A binder at this site on ATG12, a metazoan ubiquitin-like autophagy protein, had to cover aromatic side chains set among lysines, on a strand and a neighboring helix. Burying such rings is favorable, but taking water from the charges beside them is costly. The binder was a nanobody, and all its structures and binding outcomes were computed, not measured.

Target sequence: MSLSTEHNSATNSEQENQPDKVILLLKAAGNAPVMKKMKWSVSRKQKIHWVVDFIRKYISCAPSESLFLYVNQCFAPAMDAEIGSLYDCFSVEGKLILHYCKTQAWG

Starting nanobody: EVQLVESGGGLVQPGRSLTLSCAASGSISSDDLMGWYRQAPGKQRELVAAILEDFTGYADSVKGRFTISRDNAKNSIYLQMNSLRPEDTALYYCARTVSYRPEIEYWGQGTQVTVSS

Computed backbone of the complex, before any changes:
Amino acid sequence: MSLSTEHNSATNSEQENQPDKVILLLKAAGNAPVMKKMKWSVSRKQKIHWVVDFIRKYISCAPSESLFLYVNQCFAPAMDAEIGSLYDCFSVEGKLILHYCKTQAWG
Amino acid sequence: EVQLVESGGGLVQPGRSLTLSCAASGSISSDDLMGWYRQAPGKQRELVAAILEDFTGYADSVKGRFTISRDNAKNSIYLQMNSLRPEDTALYYCARTVSYRPEIEYWGQGTQVTVSS
């Protein structure tokens, strides 16, 4: 039973105030499918394109289909923007709220 | 065929720790969503923790006490459960959701965790 012990020693992530992780709240907009679980912890170093890829896998959005991501329904962040930077600037009540949709909402 | 086998359940006293393991018998993609669910008697099955790559999600009732992790080389996920409470008593299931096909789910048989003095 060797599989669990080394990962258990990595339980240093059990501390809630881990400054290298942030909470995302992923909300559907338009006709996009709503996620069953919308709050996710992710590394501050992750980039927006990783979040887009994650959403695609979860909602059955093929890589060839359009998916758009917006901060606070206001602007589309760059694909190489770091989540931590967006969190520092735009988080509300300890969460960075990102909306996703299959159609571009801004005209 | 993919099969998921949970292990590590048992009877433990409140405040103690327990580690659950889930091994997949077939190849699983590193981009499949994996998770732990639990079902107490008379209650609906609820998500406990989920992981896809380095994205993790937890039920509010376990946040800060439970940690999900993944070892792709061993085709396994783990649930470290600390500060166990009697209300954590449940049958714990490992689940896999296929990337881009979330309607396709594979479930393990479950491993019982009982927290009692």

Residues were numbered sequentially along each chain, not by an antibody scheme. Every substitution was in the binder.

With Asp54→Glu, Gly57→Ala and Tyr58→Pro in CDR2, the starting design's engagement with the target was predicted to be impaired. Asp54 had hydrogen-bonded to target Gln46, Gly57 had grazed the target strand, and binder Tyr58 had made a backbone hydrogen bond to target Lys37. The mutant could not be placed reliably. Proline may have distorted the backbone, but its effect was not isolated.

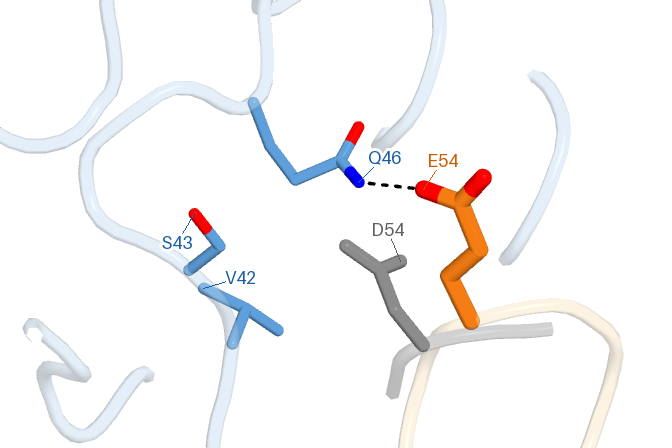
Asp54→Glu near target Val42, Ser43 and Gln46, with the old side chain gray, the new one orange and target residues blue. The close-ups each come from a single predicted structure, whose polar contacts are dashed; the description keeps to bonds found in a majority of the models.

Relative to the starting design, Phe55→Ala in CDR2 was predicted to bind better. The phenylalanine had rested against target Trp40, Val42, Val51 and Phe54, whereas alanine met target Trp50 in a shifted pose. Framework Leu47 gained contact with target Met38, while the hydrogen bonds from binder Asp54 and Tyr58 to target Gln46 and Lys37 were lost. The large ring may have held the binder in a less favorable orientation. This mutant became the best design so far.

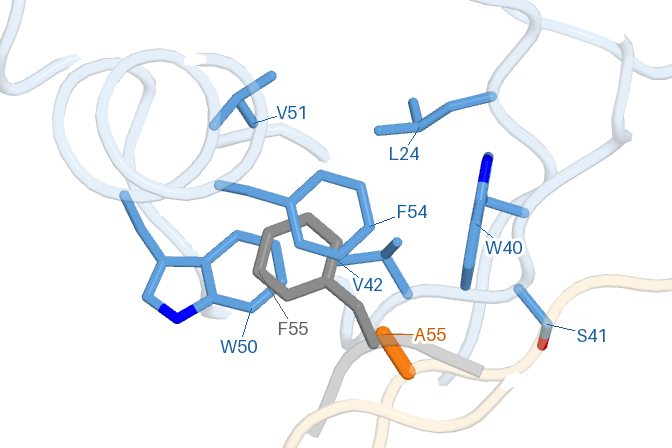
Phe55→Ala among target Trp40, Val42, Trp50, Val51 and Phe54.

With Gly57→Ala in CDR2 and Ser99→Arg and Pro102→Ser in CDR3, predicted affinity fell. Gly57 had brushed target Met38, Lys39 and Trp40, Ser99 had lain against target Lys57, and Pro102 against target Ser60. No dependable pose emerged, so repulsion between arginine and Lys57 was only one possible cause.

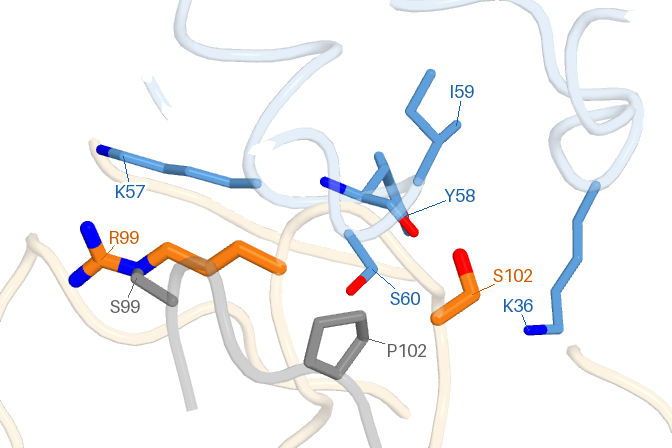
Pro102→Ser and Ser99→Arg, laid onto the earlier pose, near target Lys57, Tyr58 and Ser60.

Versus the best design so far, Ser99→Trp alone bound far worse in the model. Serine had sat against target Lys57, and the mutant had no well-defined placement. The indole was perhaps too large for that spot, or it altered the shape of CDR3.

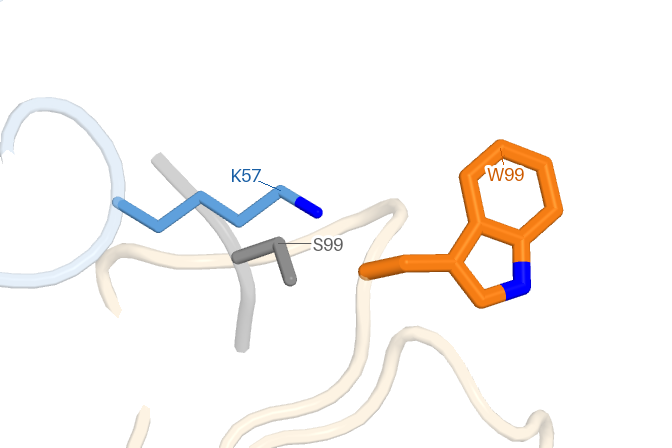
Ser99→Trp, laid onto the earlier pose, beside target Lys57.

The prediction for Leu33→Phe in CDR1, Thr56→Asp in CDR2 and Ser99→Phe in CDR3 was a loss in affinity. Phe33 kept leucine's contact with target Tyr58 and added target Trp40. Asp56 kept the backbone pairing with target Ser41 and added a salt bridge to target Lys21, while Phe99 still touched target Lys57. These contacts did not explain the loss.

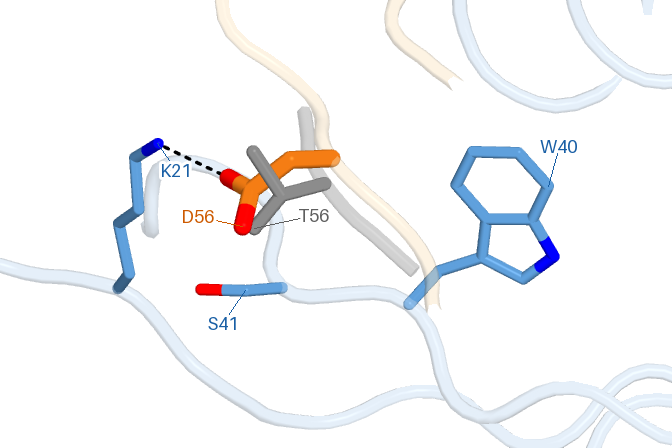
Thr56→Asp with target Lys21, Trp40 and Ser41.

When the binder took on Ala55→Met and Ala59→Phe in CDR2, its modelled engagement was severely impaired. Ala55 had rested on target Trp50, and Ala59 had just reached target Met38. Either larger side chain could have crowded the interface, though the pose was too uncertain to tell.

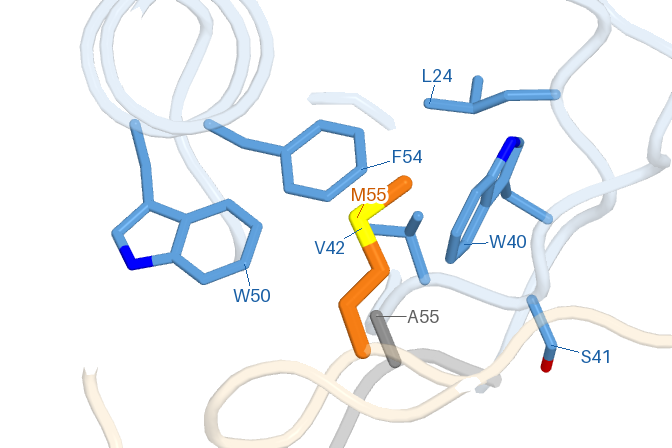
Ala55→Met among target Trp40, Val42, Trp50 and Phe54.

Relative to the best design so far, Glu53→Arg in CDR2 with Ser99→Gly and Tyr100→Gly in CDR3 was expected to bind much worse. Glu53 had hydrogen-bonded to target Trp50. Tyr100 had hydrogen-bonded to target Asp53 and lain along target Arg56 and Lys57, the latter shared with Ser99. No clear complex resulted. The glycines probably loosened CDR3, and the charge reversal may have suited the basic helix poorly.

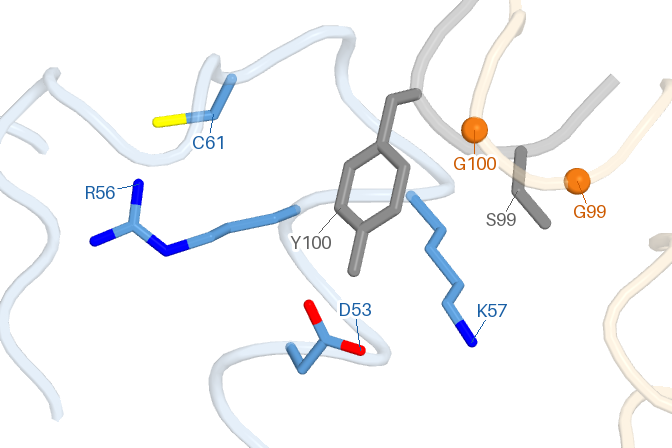
Tyr100→Gly and Ser99→Gly, laid onto the earlier pose, near target Asp53, Arg56 and Lys57.

With Leu33→Trp in CDR1 and Ala50→Thr in CDR2, computed affinity dropped sharply. Leu33 had touched target Tyr58 and Ala50 target Trp40, but the new contacts could not be trusted. Both replacements were larger, suggesting limited room against these rings.

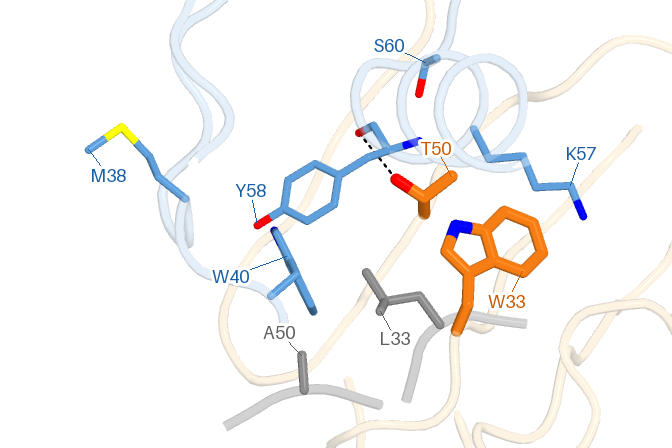
Leu33→Trp and Ala50→Thr near target Met38, Trp40 and Tyr58.

Versus the best design so far, Leu33→Glu in CDR1 with Leu52→Ile and Tyr58→Val in CDR2 was modelled to bind far worse. Leu33 and Leu52 had covered target Tyr58 and Phe54 respectively, while binder Tyr58 had only skimmed the target. The mutant found no convincing pose. Burying a carboxylate against an aromatic ring was a plausible cost, inseparable from the other changes.

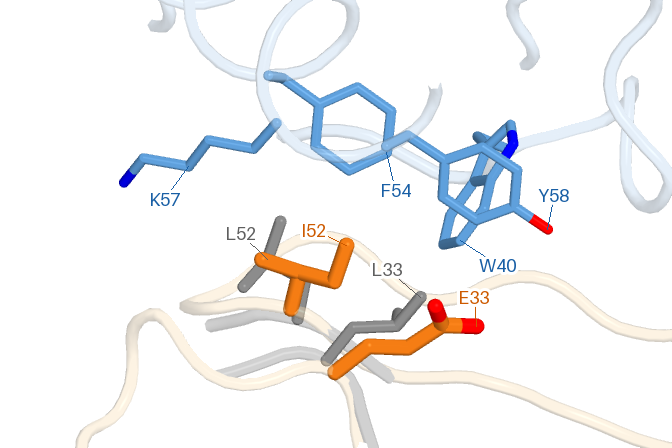
Leu52→Ile and Leu33→Glu near target Trp40, Phe54 and Tyr58.

For Ala59→Lys alone, the prediction was a large loss in affinity. This CDR2 alanine had made only glancing contact with target Met38, yet the mutant could not be positioned with confidence. Phenylalanine here had also appeared in a poor mutant, so space may have been tight. The target lysines flanking Met38 might have added repulsion.

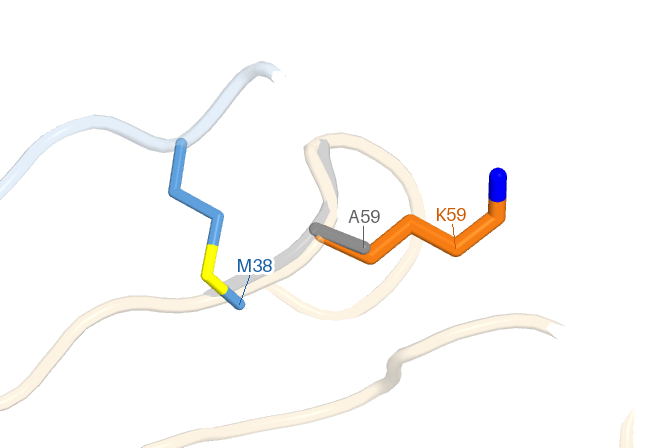
Ala59→Lys, laid onto the earlier pose, beside target Met38.

Taking on Asp54→Glu and Ala55→Leu in CDR2 and Ser99→Asp in CDR3 was predicted to impair engagement greatly. Asp54 had made a backbone hydrogen bond to target Lys21, while Ala55 and Ser99 had touched target Trp50 and Lys57. Aspartate might have paired with Lys57, but no reliable structure supported that. Extra bulk at binder position 55 was again a suspect.

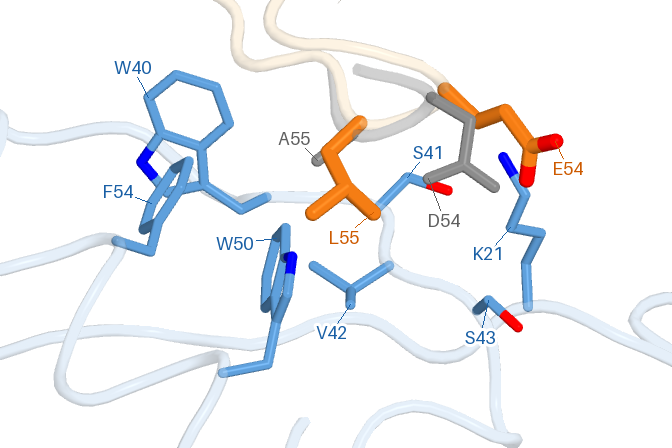
Ala55→Leu and Asp54→Glu, laid onto the earlier pose, near target Lys21, Val42 and Trp50.

Relative to the best design so far, Ala55→Gly in CDR2 with Val98→Thr and Tyr100→Gly in CDR3 was predicted to bind much worse. Val98 had lacked a steady partner, but the glycines removed side chains that had met target Trp50, Asp53, Arg56 and Lys57. The pose was unresolved, possibly because of lost packing and floppier loops.

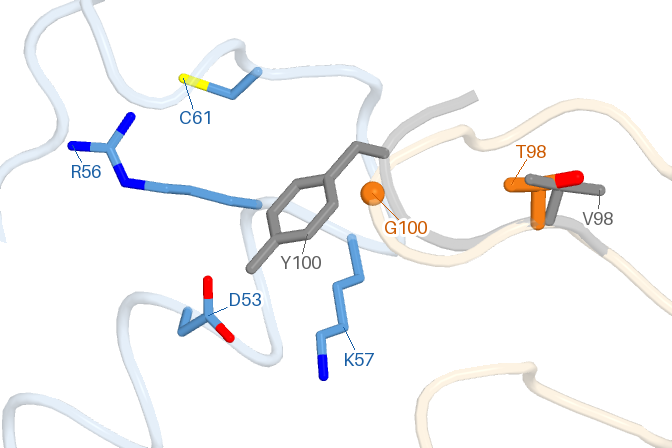
Tyr100→Gly and Val98→Thr, laid onto the earlier pose, near target Asp53, Arg56 and Lys57.

With Gly57→Tyr in CDR2 and Tyr100→Thr and Pro102→Thr in CDR3, predicted affinity fell steeply. A ring replaced the glycine beside the target strand, while CDR3 gave up its tyrosine against the target helix and its rigid proline against target Ser60. Without a trustworthy pose, crowding and loop disruption both remained possible.

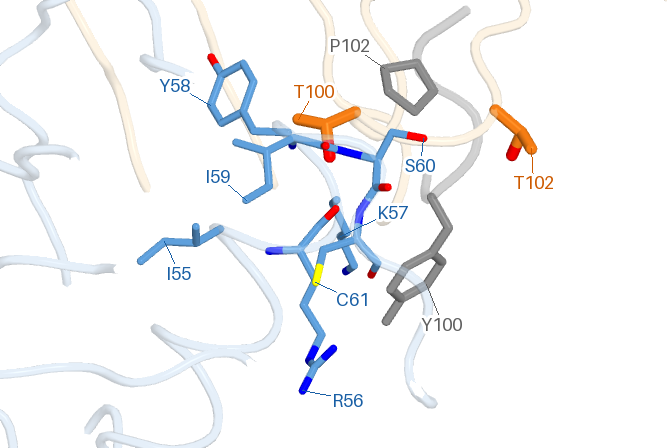
Tyr100→Thr and Pro102→Thr, laid onto the earlier pose, near target Arg56, Lys57 and Ser60.

Versus the best design so far, still the Phe55→Ala mutant, Asp54→Lys with Tyr58→Trp in CDR2 bound far better in the model. Lys54 kept the backbone hydrogen bond to target Lys21. Where tyrosine had hardly reached the target, Trp58 lay against target Ile23, Lys39, Trp40 and Ser41 and paired backbone to backbone with Lys39. The broader ring plausibly helped seat CDR2 along the strand. As the pose shifted, framework Glu46 formed a salt bridge with target Lys36, and binder Val98 and Tyr100 reached target Tyr58 and Pro33. Both substitutions were carried forward.

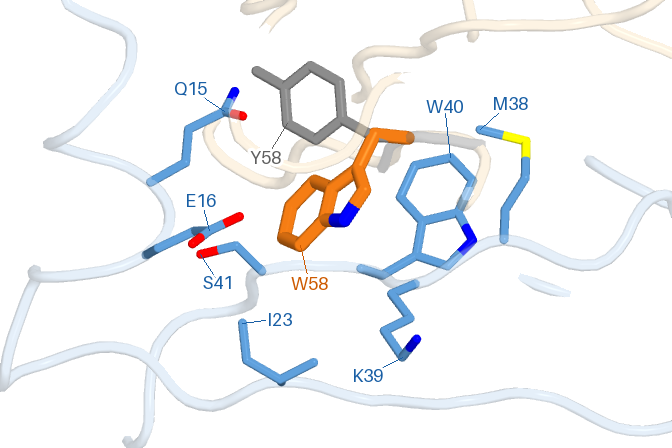
Tyr58→Trp, with the old binder laid onto the new pose, near target Ile23, Lys39, Trp40 and Ser41.

The prediction for reverting Lys54→Asp was a loss in affinity. The backbone bond to target Lys21 survived, but the binder moved. Its Pro102 regained target Ser60, while Val98 lost target Tyr58, and Tyr100 lost both target Pro33 and a backbone bond to target Tyr58. Lysine thus appeared to help in this background, perhaps through the overall pose, and it stayed.

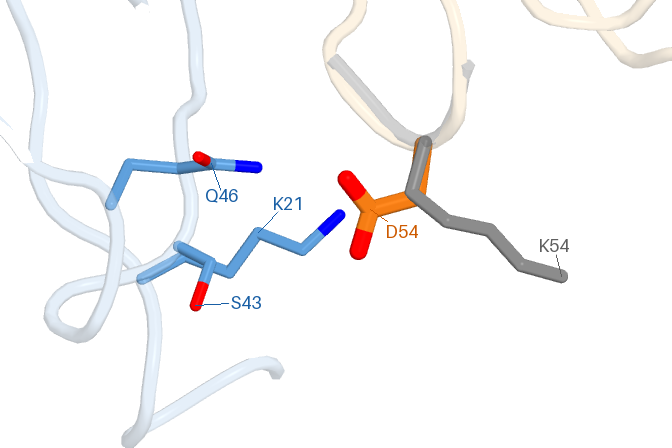
Lys54→Asp near target Lys21, Ser43 and Gln46.

When the binder took on Leu52→Met and Lys54→Asp in CDR2 and Glu105→Lys in CDR3, its predicted engagement was enhanced. The longer, flexible Met52 kept leucine's contacts with target Trp50 and Phe54 and also reached target Lys57. Asp54 kept the backbone bond to target Lys21, and Lys105 brushed the target where glutamate had made no steady contact. In the shifted pose, binder Glu53 hydrogen-bonded to target Gln46, and target Lys57 gained contact with binder Thr97 and a hydrogen bond from Ser99. Binder Trp58, Val98 and Tyr100 lost target Trp40, Tyr58 and Pro33 respectively. Since Lys54→Asp alone had been unfavorable, the gain probably came from Met52, Lys105 or both. All three substitutions were kept.

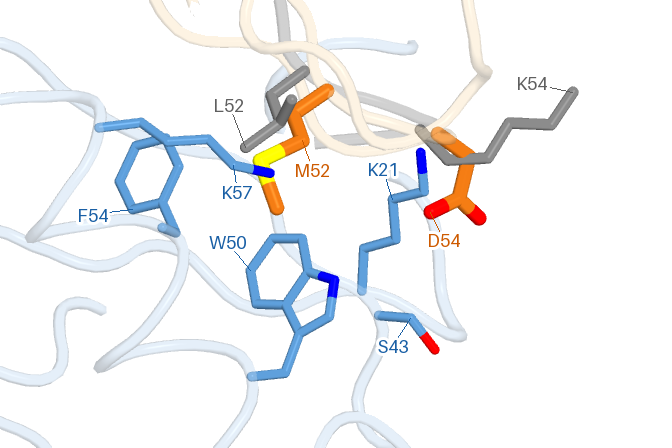
Leu52→Met and Lys54→Asp near target Lys21, Trp50, Phe54 and Lys57.

That mutant was the best overall, differing from the start by Leu52→Met, Phe55→Ala, Tyr58→Trp and Glu105→Lys. It was predicted to bind far better than the start, with a confidently modelled interface.

Final sequence: EVQLVESGGGLVQPGRSLTLSCAASGSISSDDLMGWYRQAPGKQRELVAAIMEDATGWADSVKGRFTISRDNAKNSIYLQMNSLRPEDTALYYCARTVSYRPEIKYWGQGTQVTVSS

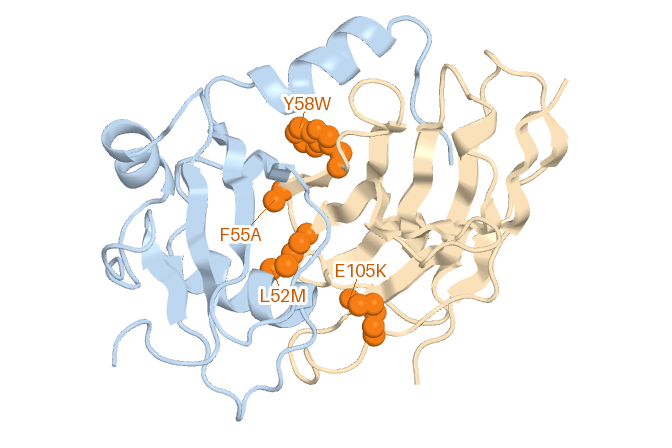
The whole final complex, with the target pale blue, the binder pale orange and side chains that differ from the start as orange spheres.

The predictions favored a binder whose CDR2 paired with the target strand, through the backbones of Thr56 and Trp58 at target Ser41 and Lys39, with the large ring of Trp58 reaching target Ile23. They favored modest nonpolar side chains over the target's aromatics: Ala50 on Trp40, Ala55 on Trp50, Met52 on Trp50 and Phe54, and Leu33 and Leu47 on Tyr58. Polar partners completed the interface, with binder Glu53 bonding to target Gln46 and Trp50, a small Ser99 to target Lys57, and framework Lys63 to target Glu16. Binder Pro102 covered the end of the helix, and at binder position 54 lysine was preferred in the only direct comparison.

The clearest things to avoid in the binder, each tested alone, were phenylalanine at 55, lysine at 59 and tryptophan at 99. Less certainly, because they came only in combinations, the predictions disfavored bulk or charge at binder position 33, enlarging Gly57, and replacing Tyr100 or Pro102.